# Tuning a nanobody against a YlxR domain-containing protein

The starting design is a 115-residue nanobody that rests mainly against an acidic helix of its target, a YlxR domain-containing protein. All structures and binding effects described here are computed, and none is measured.

Target: MILKKVKKVPQRKCIACQDRDSKKELIRIVKNKEGKIFLDPTGRANGRGAYVCKSSECLKKAIKSKALNKAFKIDVPDEVYDNLLMELEEYEK

Starting nanobody: QLQLVESGGGLVQAGGSMRLSCAASRNIDNYIMGWHRQAPGKQRELVAKILRGRTRYADSVKGRFTISRDNTKNTVYLQMNSLKVEDTAVYYCAALDYRENEYYWGQGTQVTVSS

Predicted structure:
């Protein structure tokens, strides 16, 4: 009884959208053990992860609601949020 | 490793203009470049930042200051117009490697606006 090939795609939810199921368009934001917060487009960085739609509109919602504060259990500075937004806009094109 | 050298500061009368330069030791395409300032007794504050063609400004300088860059010279500029006494500060060039969330800072250049 060996589970050989399981498509392990966790159901990730955007921290700004309420239970959206579009995991294909998510990008990870990570807080590493030094407390640094940055975009992790490959998903390989070590740390606590949170996911947001690959969309500046969704990240703007997260900024307004301070969604990363709850996800990372810290008070994330406004500057960090704006840096993330500037960077995400590069991934949109 | 990334080194930043500011220049262009000095004394200017209120209403005047000044341009600051920040020369980087390598290509700046993948950094959020910015200017911050710190007046005596105050916390350092962001003035302006740029990532490629995208800019952001503090409300206190919108319409008066312009950040720009010249990638062929690895240099970022801050054009400051309509200067006020409250713009007096040490101005620091900053570069954020946003993949590693690592800041690099210059040593600062003094801007003094006299009335």
């Amino acid at each position: 009884m060996i589970l050989k090939k399981v498509k392990k795609v966790p159901q990730r939810k955007c921290i700004a959208c309420q239970d959206r199921d579009s995991k294909k368009e998510l990008i990870r934001i990570v807080k590493n053990k030094e407390g640094k917060i940055f975009l992790d487009p490959t998903g390989r960085a070590n740390g606590r992860g949170a996911y947001v739609c690959k969309s500046s509109e969704c990240l703007k919602k997260a900024i307004k609601s301070k969604a990363l504060n709850k996800a990372f259990k810290i008070d994330v500075p406004d500057e960090v949020y704006d840096n993330l937004l500037m960077e995400l806009e590069e991934y949109e094109k | 490793q990334l080194q930043l050298v500011e220049s262009g500061g000095g004394l200017v009368q209120a209403g005047g203009s000044m341009r600051l330069s920040c020369a980087a030791s390598r290509n700046i395409d993948n950094y959020i470049m910015g200017w911050h300032r710190q007046a005596p007794g105050k916390q350092r504050e962001l003035v302006a930042k740029i990532l490629r063609g995208r800019t952001r400004y503090a409300d206190s300088v919108k319409g008066r200051f312009t950040i720009s860059r010249d990638n062929t010279k690895n240099t970022v500029y801050l054009q400051m117009n309509s200067l006020k006494v409250e713009d007096t500060a040490v101005y620091y060039c900053a570069a954020l490697d946003y993949r590693e969330n690592e800041y690099y800072w210059g040593q600062g250049t003094q801007v003094t606006v006299s009335s």

Residues are numbered sequentially along each chain, without an antibody numbering scheme. The binder's CDR2 loop brings positive charge to the helix: K49 forms a salt bridge with target D82, R52 with E90, R54 with E89 and E90, and R56 with D82 and E89. Among these acids lies the target's hydrophobic M86, met by binder K49, L51, R56 and, from CDR1, I32.

In CDR3, L96 lies against target N83 and Y98 against E87, while Y103 hydrogen-bonds to E79 and N83. Binder N101 and E102 reach K36 on a neighbouring target strand. This design is the first running best.

## 1. L51->Y, R56->K and E100->M

The first step combines L51->Y and R56->K in CDR2 with E100->M in CDR3, and it scores below the running best. The variant cannot be placed reliably, so only the old contacts offer clues. Tyrosine may crowd the spot where leucine meets target M86 and E90, and lysine may fail to span D82 and E89 as arginine does. No single substitution can be blamed, and none is kept.

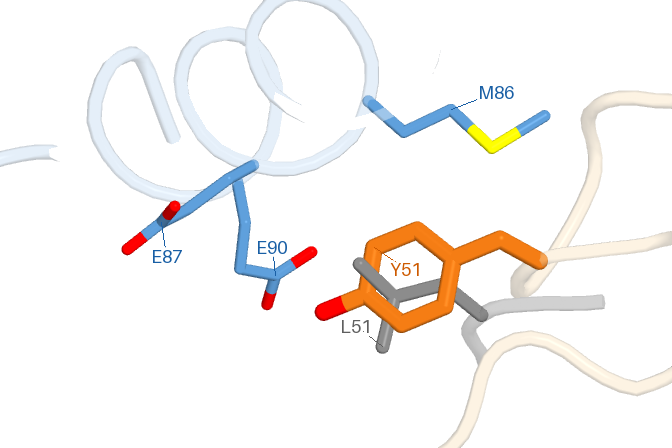
L51->Y beside target M86, E87 and E90, with the old side chain in gray, the new one in orange and target residues in blue. The close-ups each come from a single predicted structure, whose polar contacts are dashed; the discussion ignores those that don't recur across predictions.

## 2. E100->T

In CDR3, E100->T is predicted to be harmless but no help. Glutamate only grazes target K36, and threonine grazes K36 and F38. The negative charge apparently contributes little despite the nearby lysine. The running best keeps E100.

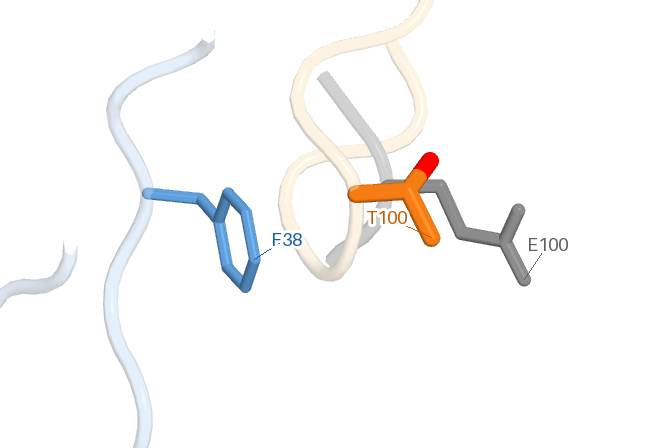
E100->T with target F38.

## 3. R99->I

The predicted effect of R99->I, also in CDR3, is negative. Arginine makes only glancing contact with target F38 and P41, and the variant has no dependable pose, so the contacts do not explain the loss. R99 stays.

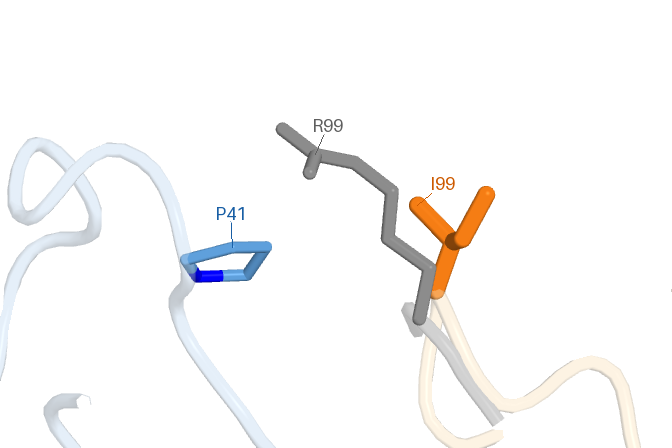
R99->I laid onto the earlier design's pose, with target P41.

## 4. N101->E

The CDR3 substitution N101->E scores about level with the running best. Glutamate retains the contact with target K36 and adds a hydrogen bond to the backbone of I37. A new polar bond need not be a net gain, since both partners must give up water to form it. The change is not adopted.

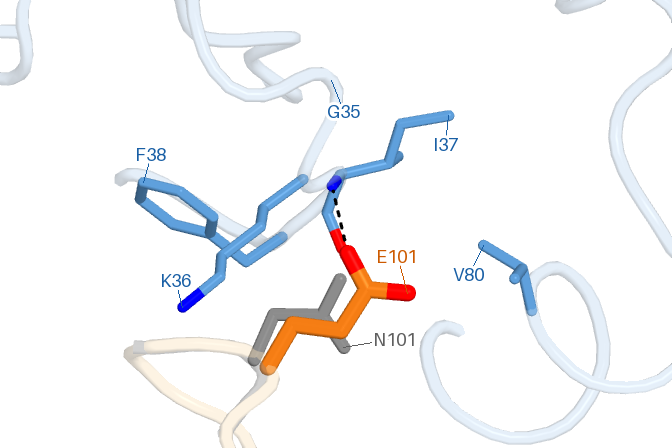
N101->E among target G35, K36, I37, F38 and V80.

## 5. N101->V

At the same position, N101->V is predicted to diminish binding. Asparagine leans on target K36, but valine's contacts are unknown because the complex is uncertain. Valine branches close to the backbone, which may suit this loop poorly. N101 remains.

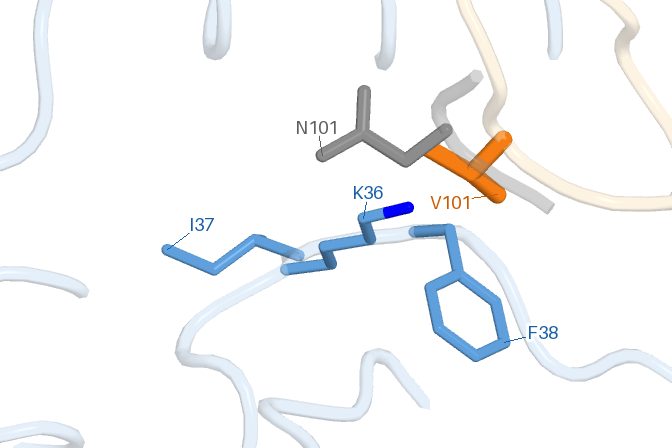
N101->V laid onto the earlier design's pose, with target K36, I37 and F38.

## 6. L96->F

With L96->F in CDR3, predicted binding is essentially unchanged. The ring rests against target N83 as leucine does, and binder Y103 gains packing against target E79. There seems to be room for an aromatic side chain, but the running best keeps leucine.

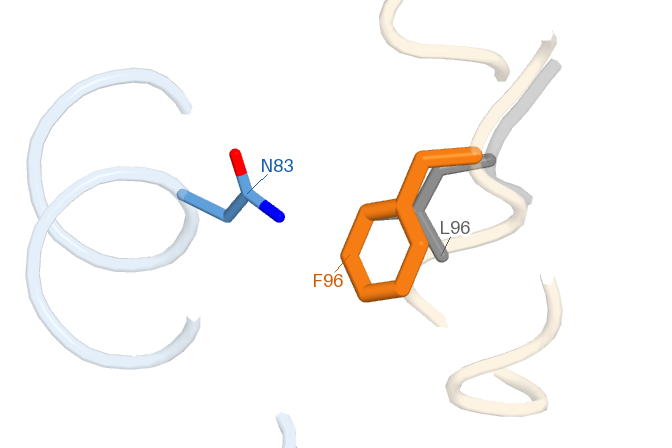
L96->F with target N83.

## 7. Y98->E

The predicted effect of Y98->E in CDR3 is neutral. Both side chains lie against target E87, and the new one brings two negative charges close together. Any repulsion appears to be small or offset. The substitution is not carried forward.

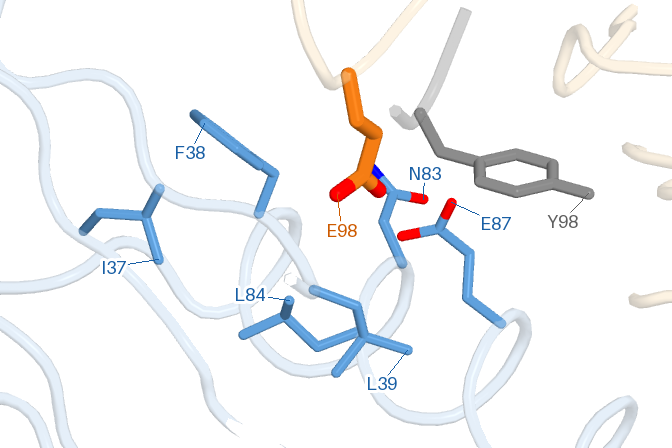
Y98->E with target I37, F38, L39, N83, L84 and E87.

## 8. K49->N

In CDR2, K49->N is predicted to be harmful. Lysine does three jobs on the target helix: it pairs with D82, hydrogen-bonds to N83 and lies against M86. The variant gives no trustworthy pose, but a short, neutral asparagine probably cannot do all three. K49 is retained.

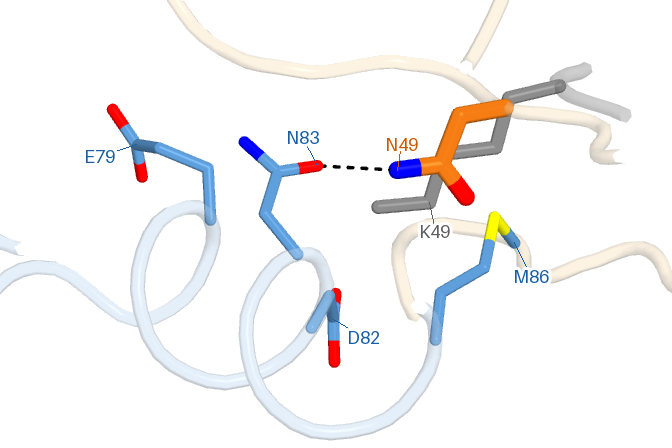
K49->N with target E79, D82, N83 and M86.

## 9. R56->F

The CDR2 variant R56->F is predicted to bind more weakly. Arginine bridges target D82 and E89 while covering M86. Phenylalanine's placement is uncertain, and although a ring could suit methionine, it cannot form salt bridges, which is the likely cost. The starting design is still the running best.

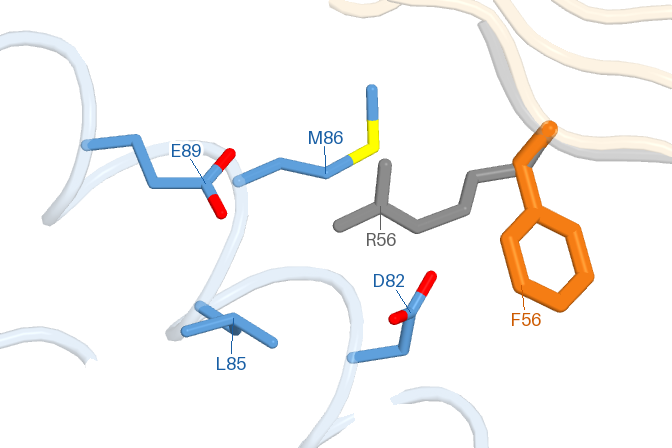
R56->F laid onto the earlier design's pose, with target D82, L85, M86 and E89.

## 10. R54->T

Also in CDR2, R54->T is predicted to boost binding. Arginine's salt bridges to target E89 and E90 disappear. Threonine instead nestles against M86 and E90, with both a side-chain and a backbone hydrogen bond to E90. Binder G53 gains a backbone hydrogen bond to that glutamate too, and binder E102 adds packing against target K36.

The shorter residue plausibly lets the loop fit the helix more closely, which can be worth more than flexible charge pairs. T54 enters the running best.

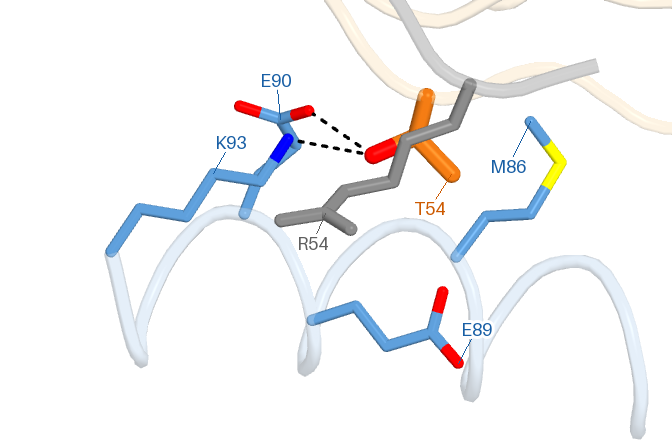
R54->T with target M86, E89, E90 and K93.

## 11. Y98->I

In CDR3, Y98->I scores above the running best and is kept. Isoleucine contacts target E87, as tyrosine does and as glutamate does in step 7, so the partner alone does not explain the gain. A compact nonpolar group may fit better against the hydrocarbon part of E87.

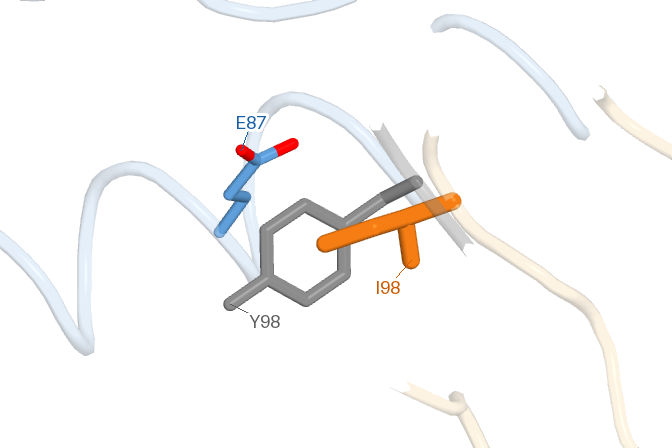
Y98->I with target E87.

## 12. L51->V

The CDR2 substitution L51->V is predicted to diminish binding greatly. In the running best, leucine fits against target M86, E87 and E90, whereas the variant has no reliable placement. Valine is one carbon shorter and branches earlier, so it may fail to fill this space. Even a conservative substitution can be costly, and L51 stays.

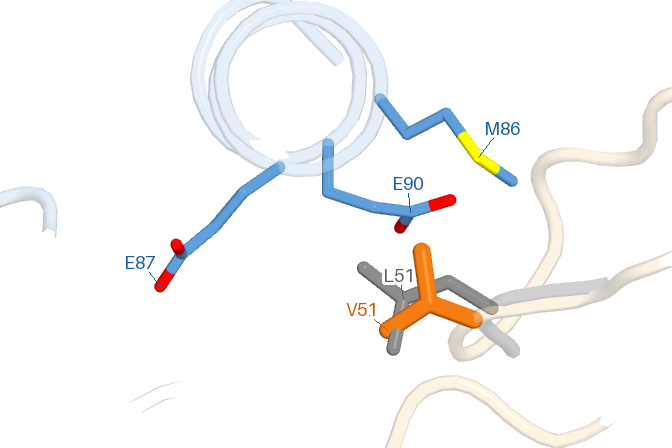
L51->V with target M86, E87 and E90.

## 13. R52->E, T54->I and R56->G

Together, R52->E, T54->I and R56->G in CDR2 score far below the running best. The new arrangement is uncertain, but chemistry suggests three problems. Glutamate at 52 brings negative charge toward target E90, isoleucine lacks the hydroxyl that bonds to E90, and glycine cannot reach D82, M86 or E89. Their shares of the loss cannot be separated, and all are discarded.

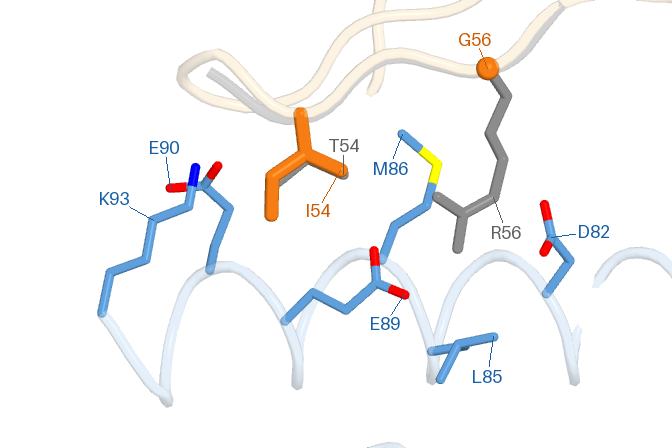
T54->I and R56->G laid onto the earlier design's pose, with target D82, L85, M86, E89, E90 and K93.

## 14. E100->I

With E100->I in CDR3, the nanobody is predicted to bind more tightly. Glutamate skims target K36, isoleucine skims K36 and F38, and binder T54 gains a hydrogen bond to target K93.

Threonine in step 2 also removes the charge and makes the same light contacts, without benefit. Isoleucine's greater hydrophobicity or a small shift in pose may matter, although the two steps start from different designs. I100 joins T54 and I98 in the running best.

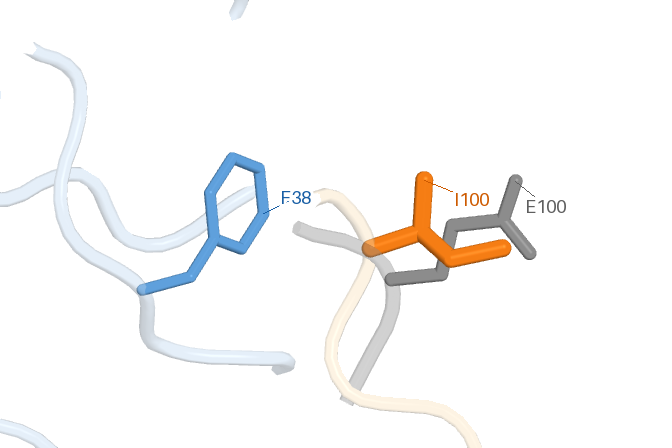
E100->I with target F38, the old binder laid onto the new pose.

## 15. R99->Y

The CDR3 substitution R99->Y has a negative predicted effect. Old and new side chains both just brush target F38, and binder N101 even gains contact with target K36. These contacts leave the loss unexplained, and the running best is unchanged.

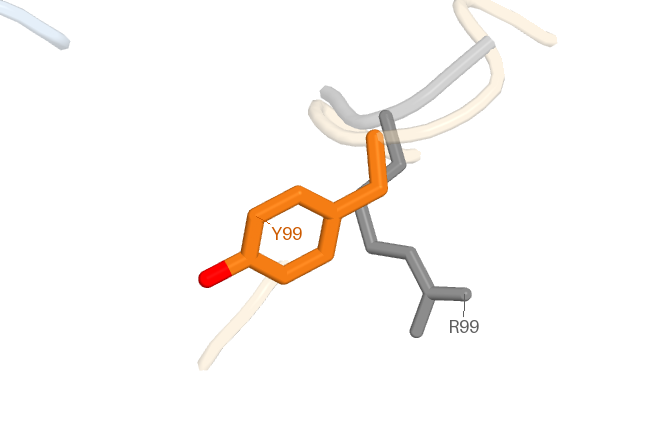
R99->Y, with no target residue close enough to be drawn.

## 16. L96->Y, R99->Y and N101->A

The CDR3 combination of L96->Y, R99->Y and N101->A is predicted to be helpful, and all three are carried forward. Y96 maintains the contact with target N83, and Y99 remains at the fringe of F38. At 101, asparagine had hydrogen-bonded to the target's I37 backbone and touched F38, while alanine sits against K36 and F38. Binder E102 gains a salt bridge with target K36.

Alanine may let the loop settle against the strand, but no variant isolates its share. Since R99->Y alone scores lower, its companions either outweigh that cost or alter it.

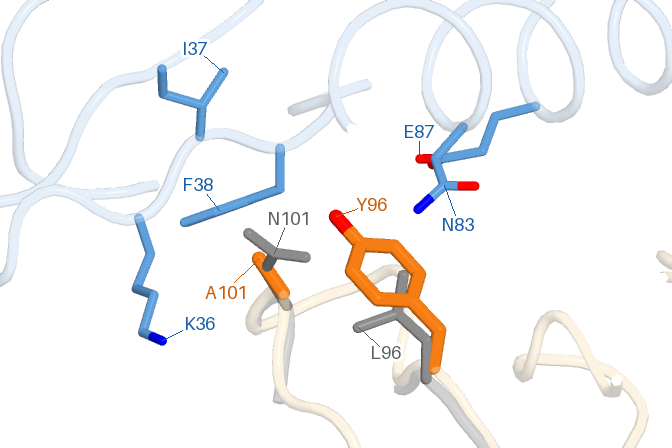
N101->A and L96->Y with target K36, I37, F38, N83 and E87.

## 17. A101->Q

In CDR3, A101->Q is predicted to be very harmful. Glutamine contacts target K36 and I37 and hydrogen-bonds to the I37 backbone, but gives up F38. Elsewhere, binder T54 loses its bond to target K93, E102 its salt bridge to K36, and Y103 its bond to N83.

The longer side chain may displace the binder as a whole. Similarly sized glutamate is tolerated in step 4, so any such limit probably depends on the surrounding loop. A101 stays.

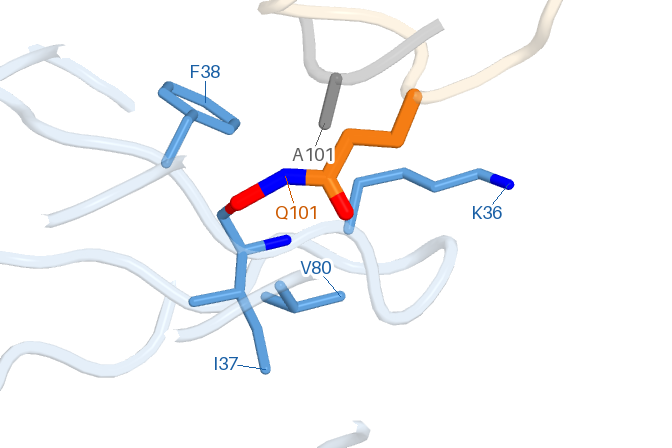
A101->Q with target K36, I37, F38 and V80.

## The final design and what the target wants

The overall best is the design from step 16, which scores far above the start and has a confidently predicted interface. It carries R54->T, L96->Y, Y98->I, R99->Y, E100->I and N101->A.

Final nanobody: QLQLVESGGGLVQAGGSMRLSCAASRNIDNYIMGWHRQAPGKQRELVAKILRGTTRYADSVKGRFTISRDNTKNTVYLQMNSLKVEDTAVYYCAAYDIYIAEYYWGQGTQVTVSS

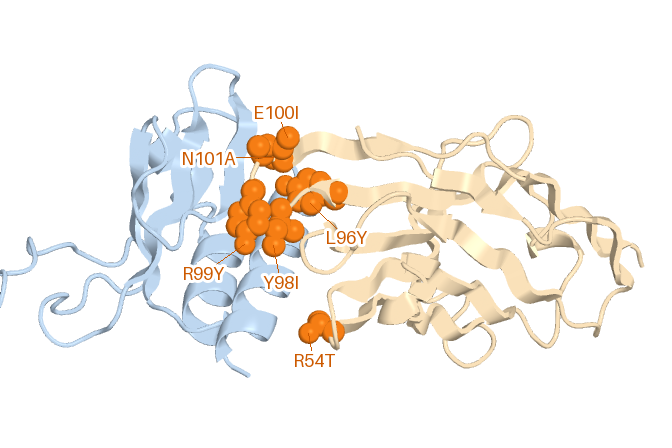
The whole final complex, with the target in pale blue, the binder in pale orange and side chains that differ from the start as orange spheres.

On the helix, the predictions favor a CDR2 that combines charge with close fit. Long, positive K49 and R56 answer target D82, with R56 also reaching E89. Together with binder I32 and L51, they surround target M86. At 54, a small hydroxyl-bearing threonine is preferred to arginine, and it joins G53 in hydrogen-bonding to target E90 and K93.

In CDR3, the predictions favor isoleucine at 98, against target E87, and at 100, near the strand. Y96, Y99 and A101 are supported as a set, with the small alanine against target K36 and F38. Binder E102 supplies an acid for target K36, and Y103 bonds to target E79 and N83, though neither is tested by substitution.

The predictions argue against replacing the positive side chains at 49 and 56, shortening L51, changing R99 alone to isoleucine or tyrosine, and placing valine or glutamine at 101. They favor a new local contact only if the rest of the interface holds together.